A binder for this site on heme oxygenase (biliverdin-producing) had to cover a largely nonpolar helical surface while accommodating the charged side chains around it, many of them lysines and arginines. The chemical problem was to shield the first from water without leaving the second buried and unpaired.

Target sequence: MTEPFSARLKASTATIHDEVEHTSFMVDLMEGRLDVSAYSLLLRQYALIYAALETKTQEFADDPIVAPFYDSALFRTQRIHSDLEKLGSTIAGQRPDATSPNLGESGSMVMASAEDYADHLNRLTRPEQLIAHHYTRYLGDLSGGQAIGALMGRHYSVPAEALTMWDFAEVGKTKPYKDAYRGRLDEIAATGGDEQLVIDETMTAFVLNGRLLAELSSAVEAPAVTTVNS

Starting minibinder, 77 residues: SEEREKLVEMLSDFMAKFYKADYGGSEEAKEFGEGIYELTDEELKEYARLFKKFLLTGDEEYFEKLEEVLKEHKKRN

Structure prediction before any mutation:
């Protein structure tokens, strides 16, 4: 029995996907061991990455391989910026002596891994490469992003108006949308796309995301002043 | 116990959000959310284990397994 491409894509990338999702940053963030400033730092990196992805998606909008996937309801850039603005107000409001600096008030702290990720996206030349990153970000966001949003609210008291990055109500019911999205993946070969190039670039997308999450892990670990006690 | 009650409330609240997003306000979404309260301690332990895997991976296979736990409970009871 020949599996649909969407199933083959998921199966071919499952191991690296699991490795990325088990980074200490994401586990600690989702389990409430970090803070709202760590979440804000993640969003600042995503602002760069989603801007690059969405610009490239618009550049490919008329490509017959990409056109079935084009949907501005998926776009996150404006939501991320709005969320970051609201997080600045939330952090200040949660600290009564709000003149104190913190990580969430740092300027444009953009990590090298986020710059590398965005630069890679800006250099994409094939529609299949764009689809790989589109799949990795948006189908993942539609599947697991609701959990991220819910846990930021629960653990860190982030208000709903600062969590709009994870709100996909504009696509309607997300299960039918995700099912239709997998159907579009299954038709890539029929539109003239190279399925193997999609798989290979999806692997690259997970590598780039893994590097980002590893750098974020390092950034939130406090430098230890090691005191040697007997 | 109070620890069980807190766990069940957390799971029900999170899963209600996922079911609402996936199914809307359908009767199925309501039934799944209410079913978590009816699980035995052993079923709840397995449900919580699968829920954590779902959160960490985003893998819909774990979401389907969560529904199976509820359906198996209902079939037995």
């Amino acid at each position: 029995m020949t599996e649909p491409f969407s199933a083959r894509l998921k199966a071919s990338t499952a191991t690296i996907h699991d490795e990325v999702e088990h980074t200490s940053f994401m586990v600690d963030l989702m389990e409430g061991r970090l803070d709202v400033s760590a979440y804000s730092l993640l969003l600042r990196q995503y602002a760069l990455i989603y801007a690059a992805l969405e610009t490239k998606t618009q550049e490919f909008a008329d490509d017959p391989i990409v056109a079935p996937f084009y949907d501005s309801a998926l776009f996150r850039t404006q939501r991320i910026h709005s969320d970051l603005e609201k997080l600045g107000s939330t952090i200040a409001g949660q600290r009564p002596d709000a003149t104190s600096p913190n990580l969430g008030e740092s300027g444009s702290m953009v990590m090298a891994s986020a710059e590398d990720y965005a630069d890679h996206l800006n250099r994409l030349t094939r529609p299949e490469q764009l689809i790989a990153h589109h799949y990795t970000r948006y189908l993942g966001d539609l599947s697991g992003g609701q959990a991220i949003g819910a846990l930021m609210g629960r653990h860190y008291s982030v208000p709903a108006e600062a969590l709009t990055m994870w709100d996909f109500a504009e696509v309607g019911k997300t299960k039918p949308y995700k099912d239709a999205y997998r159907g579009r993946l299954d038709e890539i070969a029929a539109t003239g796309g190279d399925e193997q190039l999609v798989i290979d670039e999806t692997m690259t997308a997970f590598v780039l995301n893994g590097r980002l999450l590893a750098e974020l892990s390092s950034a939130v670990e406090a430098p230890a002043v090691t005191t040697v006690n007997s | 116990s109070e620890e069980r009650e807190k766990l069940v409330e957390m799971l029900s609240d999170f899963m209600a959000k996922f079911y609402k997003a996936d199914y809307g306000g359908s009767e199925e979404a309501k039934e799944f959310g209410e079913g978590i309260y009816e699980l035995t301690d052993e079923e709840l332990k397995e449900y919580a284990r699968l829920f954590k895997k779902f959160l960490l991976t985003g893998d819909e296979e774990y979401f389907e397994k969560l529904e199976e736990v509820l359906k198996e409970h209902k079939k037995r009871n």

All structures here were computed, and every verdict reflects a prediction about the interface rather than a measured affinity. Each candidate was made from, and compared with, the best design so far, called the incumbent.

## Candidate 1: F14D and L56D

Aspartate replaced both Phe14, which lay in the binder's first helix against target Ala150, Leu151 and Arg154, and Leu56, which met target Val27 from the third helix. The candidate was a poorer predicted binder than the starting design and was set aside. It could not be placed reliably on the target. Charge probably suited these nonpolar contacts badly, though neither substitution was tested alone.

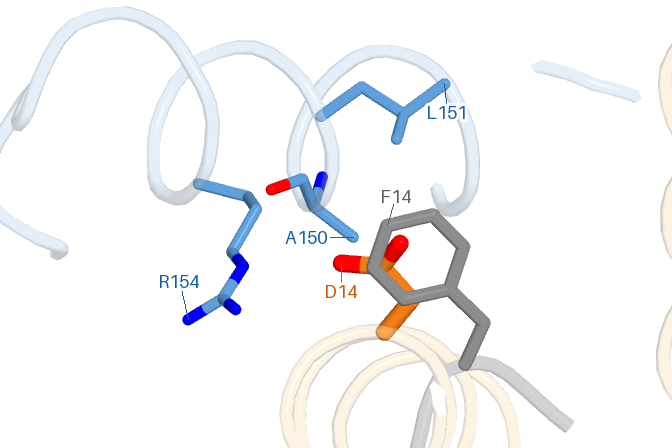
Binder substitution F14D is shown beside target Ala150, Leu151 and Arg154, with the old side chain gray, the new one orange and the target's residues blue. Throughout, dashed lines are the polar contacts of just the one model drawn; the discussion ignores those that don't recur across predictions.

## Candidate 2: F18M and G24E

In the binder's first helix, Phe18 rested on target Gln146 and Ala147, while Gly24 in the following loop grazed target Lys173. With methionine and glutamate in their respective places, the design was expected to be a weaker binder, and the incumbent stayed. No dependable complex emerged to show whether the lost ring or the altered loop mattered more.

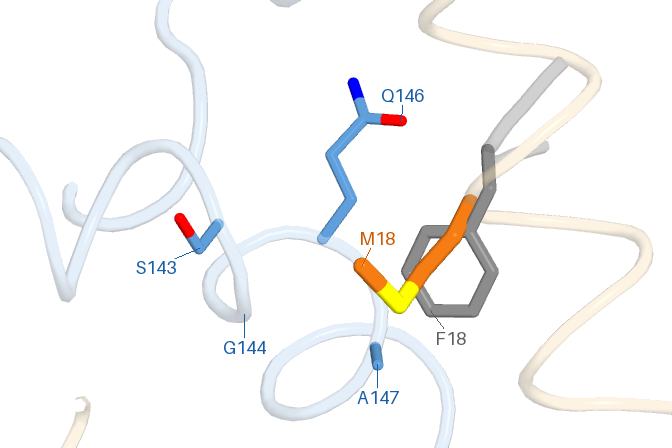
Binder substitution F18M appears with target Ser143, Gly144, Gln146 and Ala147.

## Candidate 3: D22R and L55V

Arginine replaced the binder's first-helix Asp22, which hydrogen-bonded to target Thr174, leaned on Lys175 and formed a salt bridge with Lys178. Valine replaced third-helix Leu55, which touched target Ala147 and Leu151. This was a better predicted binder and became the incumbent.

Arg22 lay against target Lys175 and made a backbone-to-backbone hydrogen bond with it, despite the nearby positive charges of Lys175 and Lys178. Val55 contacted target Met30 and Ala147, and binder Phe18 reached target Ser143. The backbone bond and repacking may have outweighed the lost salt bridge, but neither substitution could be credited separately.

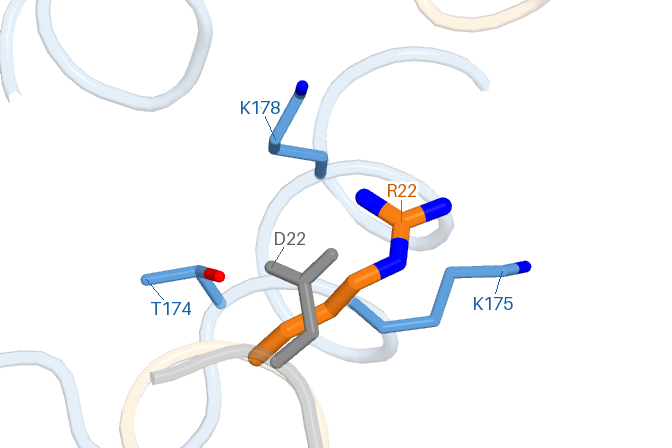
Binder substitution D22R is drawn with target Thr174, Lys175 and Lys178.

## Candidate 4: K6Y and Y23R

Both substitutions fell in the binder's first helix, where Lys6 only brushed target Arg154 and Tyr23 lay against target Lys175. A much poorer predicted binder resulted, and it was dropped. Its placement was uncertain, but another arginine beside binder Arg22 may have brought too much positive charge toward the target's lysines.

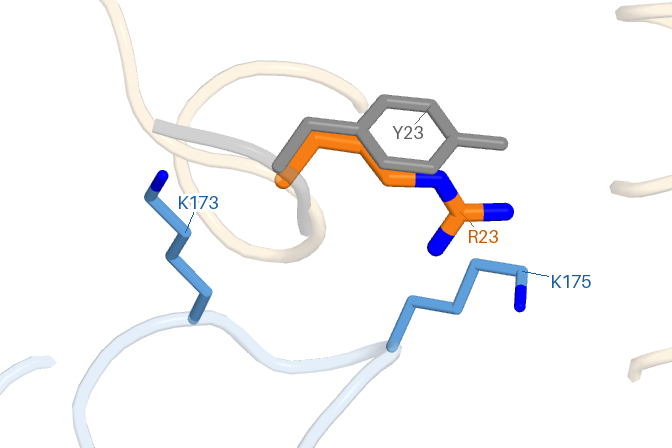
Target Lys173 and Lys175 are shown with binder substitution Y23R.

## Candidate 5: E60Y

Glu60, in the binder's fourth helix, formed a salt bridge with target Lys178 and was exchanged for tyrosine. The candidate was expected to be a far weaker binder, so the incumbent held. Modelling found no convincing arrangement, plausibly because a bulky neutral ring could not replace the charge pair.

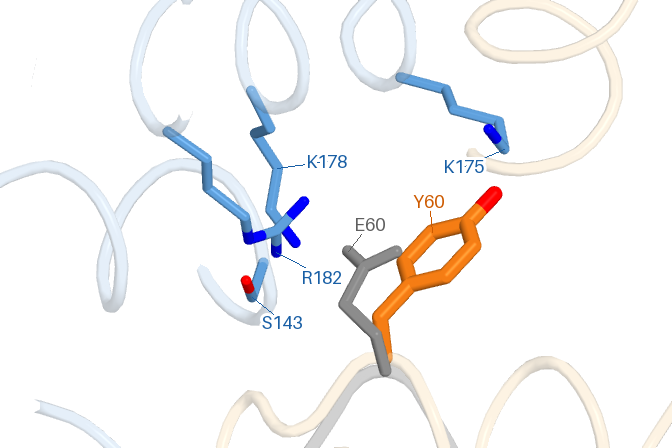
Binder substitution E60Y appears among target Ser143, Lys175, Lys178 and Arg182.

## Candidate 6: G24W

Tryptophan took the place of the binder's loop residue Gly24, which had only marginal contact with target Lys173. This made a far poorer predicted binder and was not kept. The complex was too uncertain to interpret, although the loop may have lacked room for the ring or needed glycine's flexibility.

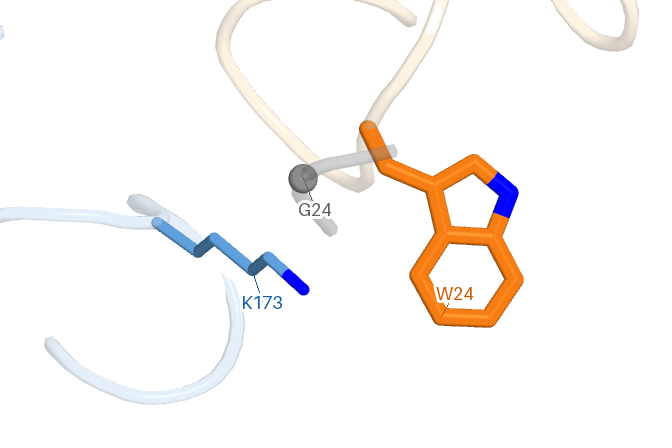
Binder substitution G24W is shown near target Lys173.

## Candidate 7: Y23E

Binder Tyr23, resting on target Lys175, became glutamate. Predicted binding was essentially unchanged, and the incumbent remained. Glu23 also lay against that lysine, which suggested that the contact did not require an aromatic ring.

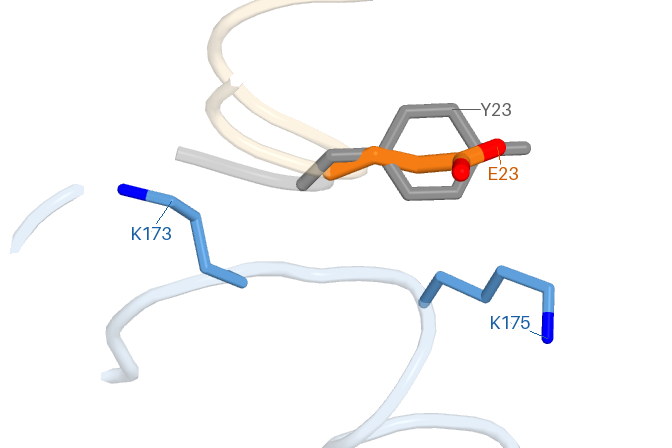
Binder substitution Y23E is drawn beside target Lys173 and Lys175.

## Candidate 8: A21Y and G58S

The backbone of binder Ala21, in the first helix, hydrogen-bonded to that of target Thr174, and loop residue Gly58 skimmed target Ser143 and Gly144. Changing them to tyrosine and serine, respectively, gave a comparable predicted binder, and neither was carried forward. Tyr21 kept the backbone bond, while Ser58 touched target Gly140 and hydrogen-bonded to the backbones of Gly140 and Gly144. The new bonds may only have repaid the cost of displacing water.

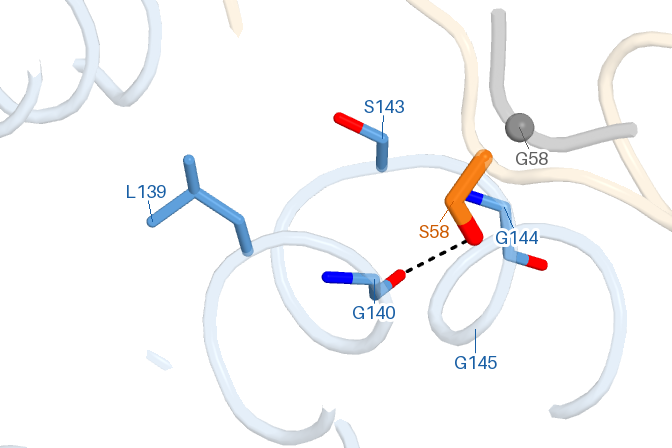
Binder substitution G58S appears with target Leu139, Gly140, Ser143, Gly144 and Gly145.

## Candidate 9: R22L and L56V

Leucine replaced binder Arg22, which held target Lys175 through packing and a backbone bond, and valine replaced binder Leu56, which sat on target Val27. The design was expected to be a weaker binder and went no further. It had no reliable placement. Valine may have been too short at position 56, or leucine ill suited to the polar surroundings of position 22.

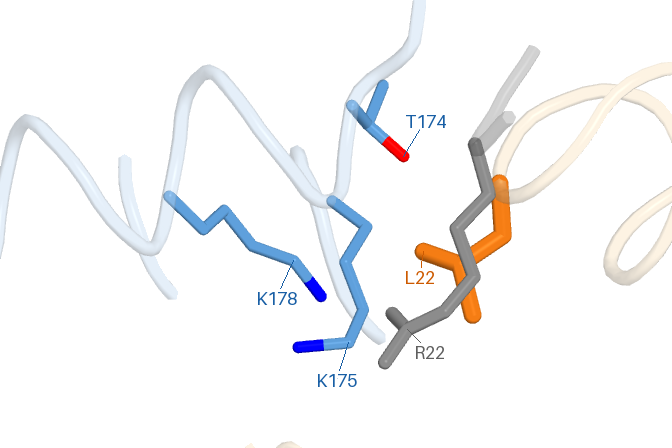
Target Thr174, Lys175 and Lys178 are drawn with binder substitution R22L.

## Candidate 10: E60D

Binder Glu60, paired with target Lys178, was shortened by one methylene group to aspartate. The result was a far better predicted binder, which took over as incumbent. Asp60 lay against target Lys178 and formed salt bridges with both Lys178 and Arg182. Elsewhere, binder Phe14 gained contact with target Arg154, and Phe18 traded target Ser143 for Ala147. Since the charge was unchanged, the shorter side chain probably positioned the carboxylate better.

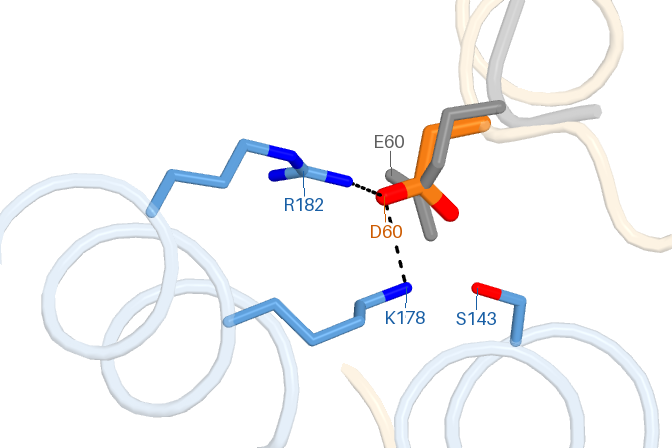
Binder substitution E60D is shown with target Ser143, Lys178 and Arg182.

## Candidate 11: D60Q

Glutamine replaced binder Asp60, the partner of target Lys178 and Arg182. Expected to be a much weaker binder, the candidate was discarded. No trustworthy complex was obtained, but a longer, neutral side chain presumably sacrificed both fit and charge pairing.

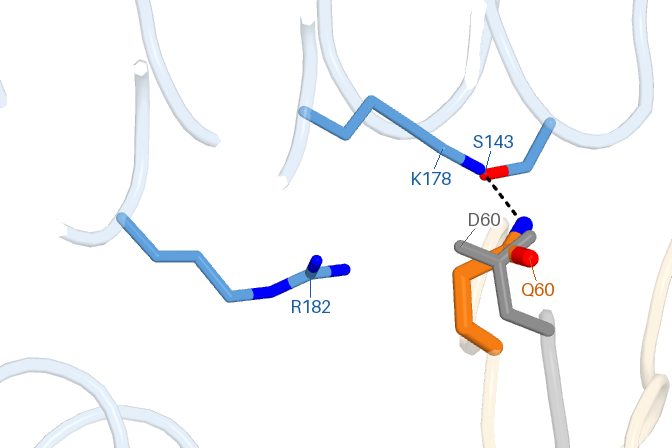
Binder substitution D60Q appears beside target Ser143, Lys178 and Arg182.

## Candidate 12: D60S

The same binder aspartate, bridging target Lys178 and Arg182, became serine. This was a poorer predicted binder, so Asp60 stayed. Ser60 hydrogen-bonded to Lys178, and binder Asp13 gained a salt bridge with target Arg154. A small hydroxyl apparently replaced only part of what the carboxylate supplied.

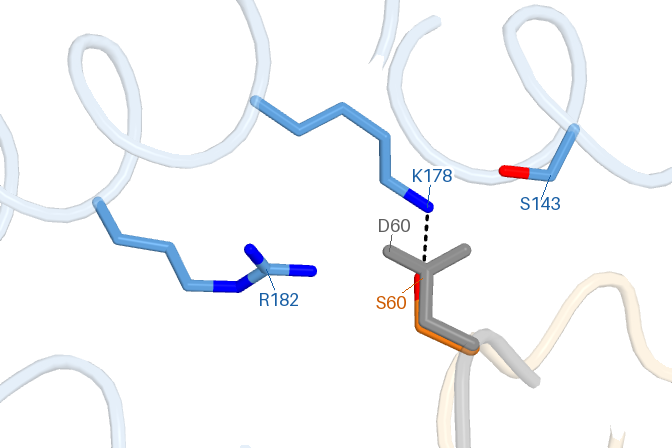
Target Ser143, Lys178 and Arg182 are shown around binder substitution D60S.

## Candidate 13: S26E

Ser26, in the binder's second helix, had no consistent contact with the target and was changed to glutamate. The design was neither a better nor a poorer predicted binder, leaving the incumbent in place. Glu26 found no lasting partner either, which likely explained the indifference.

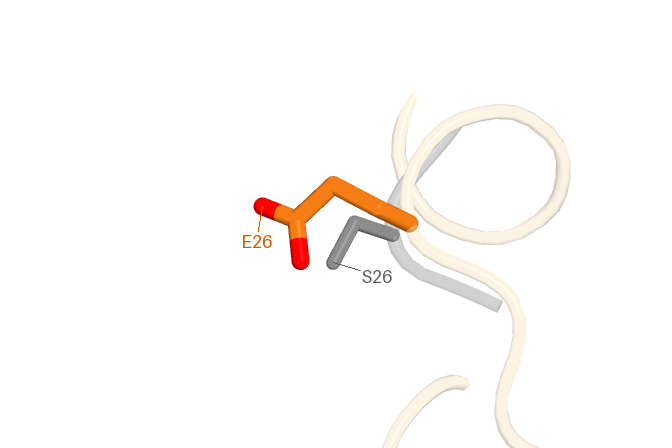
Binder substitution S26E is shown with no target residue close enough to draw.

## Candidate 14: F14I and F18V

Two rings in the binder's first helix gave way to smaller, beta-branched side chains. Phe14 had touched target Ala150, Leu151 and Arg154, and Phe18 had touched target Gln146 and Ala147. The candidate was expected to be a far stronger binder and became the incumbent.

Ile14 and Val18 kept those contacts, and Ile14 added target Ala147. Binder Asp13 paired with target Arg154, while binder Phe51 and Val55 both reached target Leu151, Val55 giving up Ala147. The smaller side chains may have let the helices settle more snugly together, though their separate contributions were unknown.

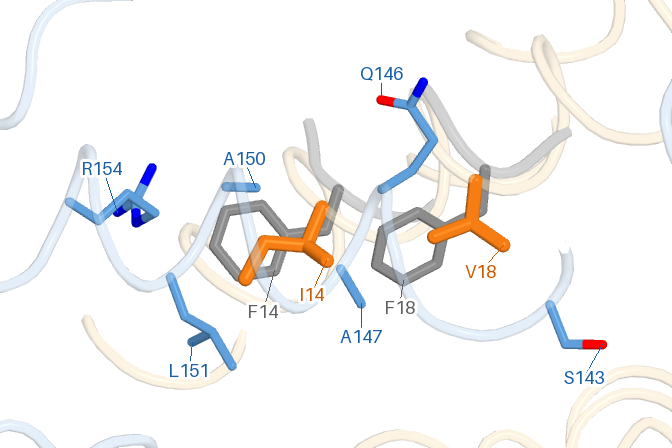
Binder substitutions F14I and F18V appear with target Ser143, Gln146, Ala147, Ala150, Leu151 and Arg154.

## Candidate 15: I14L and D60E

Leucine replaced binder Ile14, which contacted target Ala147, Ala150, Leu151 and Arg154. Glutamate replaced binder Asp60, which bridged target Lys178 and Arg182 and by then hydrogen-bonded to Ser143. Together they made a poorer predicted binder and were not adopted.

Leu14 retained only target Ala150 and Leu151, while Glu60 touched target Lys175 and kept only the Lys178 salt bridge. Binder Ala21 gained a backbone hydrogen bond to target Thr174 and Phe51 met target Ala147, but Val55 lost target Leu151. The earlier comparison of the two acids implicated Glu60, leaving leucine's share uncertain.

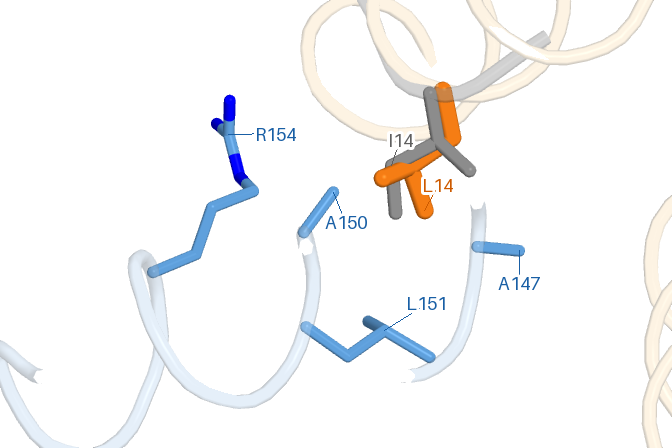
Binder substitution I14L is drawn with target Ala147, Ala150, Leu151 and Arg154.

## What the predictions favored

Candidate 14 was the best design overall and a far better predicted binder than the start, carrying F14I, F18V, D22R, L55V and E60D.

Final sequence: SEEREKLVEMLSDIMAKVYKARYGGSEEAKEFGEGIYELTDEELKEYARLFKKFVLTGDDEYFEKLEEVLKEHKKRN

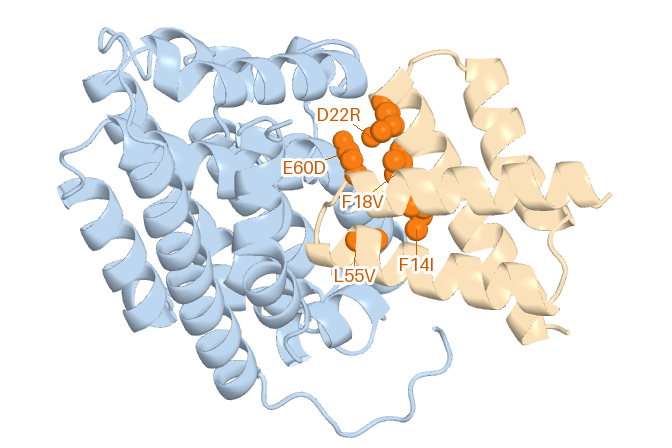
The whole final complex is shown with the target pale blue, the binder pale orange and the side chains that differ from the start as orange spheres.

The clearest preference was for a short acid at binder position 60, facing target Lys178 and Arg182. Over target Ala147, Ala150 and Leu151, the predictions favored compact nonpolar side chains: binder Ile14 and Val18 as a pair, and Val55, which was tested only alongside Arg22. Binder positions 21 and 22 held target Thr174 and Lys175 through backbone hydrogen bonds, and binder Leu56 covered target Glu21, His22, Met26 and Val27.

Around this core, the final model paired binder Glu9 and Asp13 with target Arg154, binder Lys52 with target Glu31, and binder Asp59 and Glu61 with target Lys10, although none of these was varied.

The predictions argued against longer or neutral side chains at binder position 60 and against tryptophan at 24. Less certainly, because the substitutions came in pairs, they also disfavored acids at 14 and 56 and added positive charge at 23.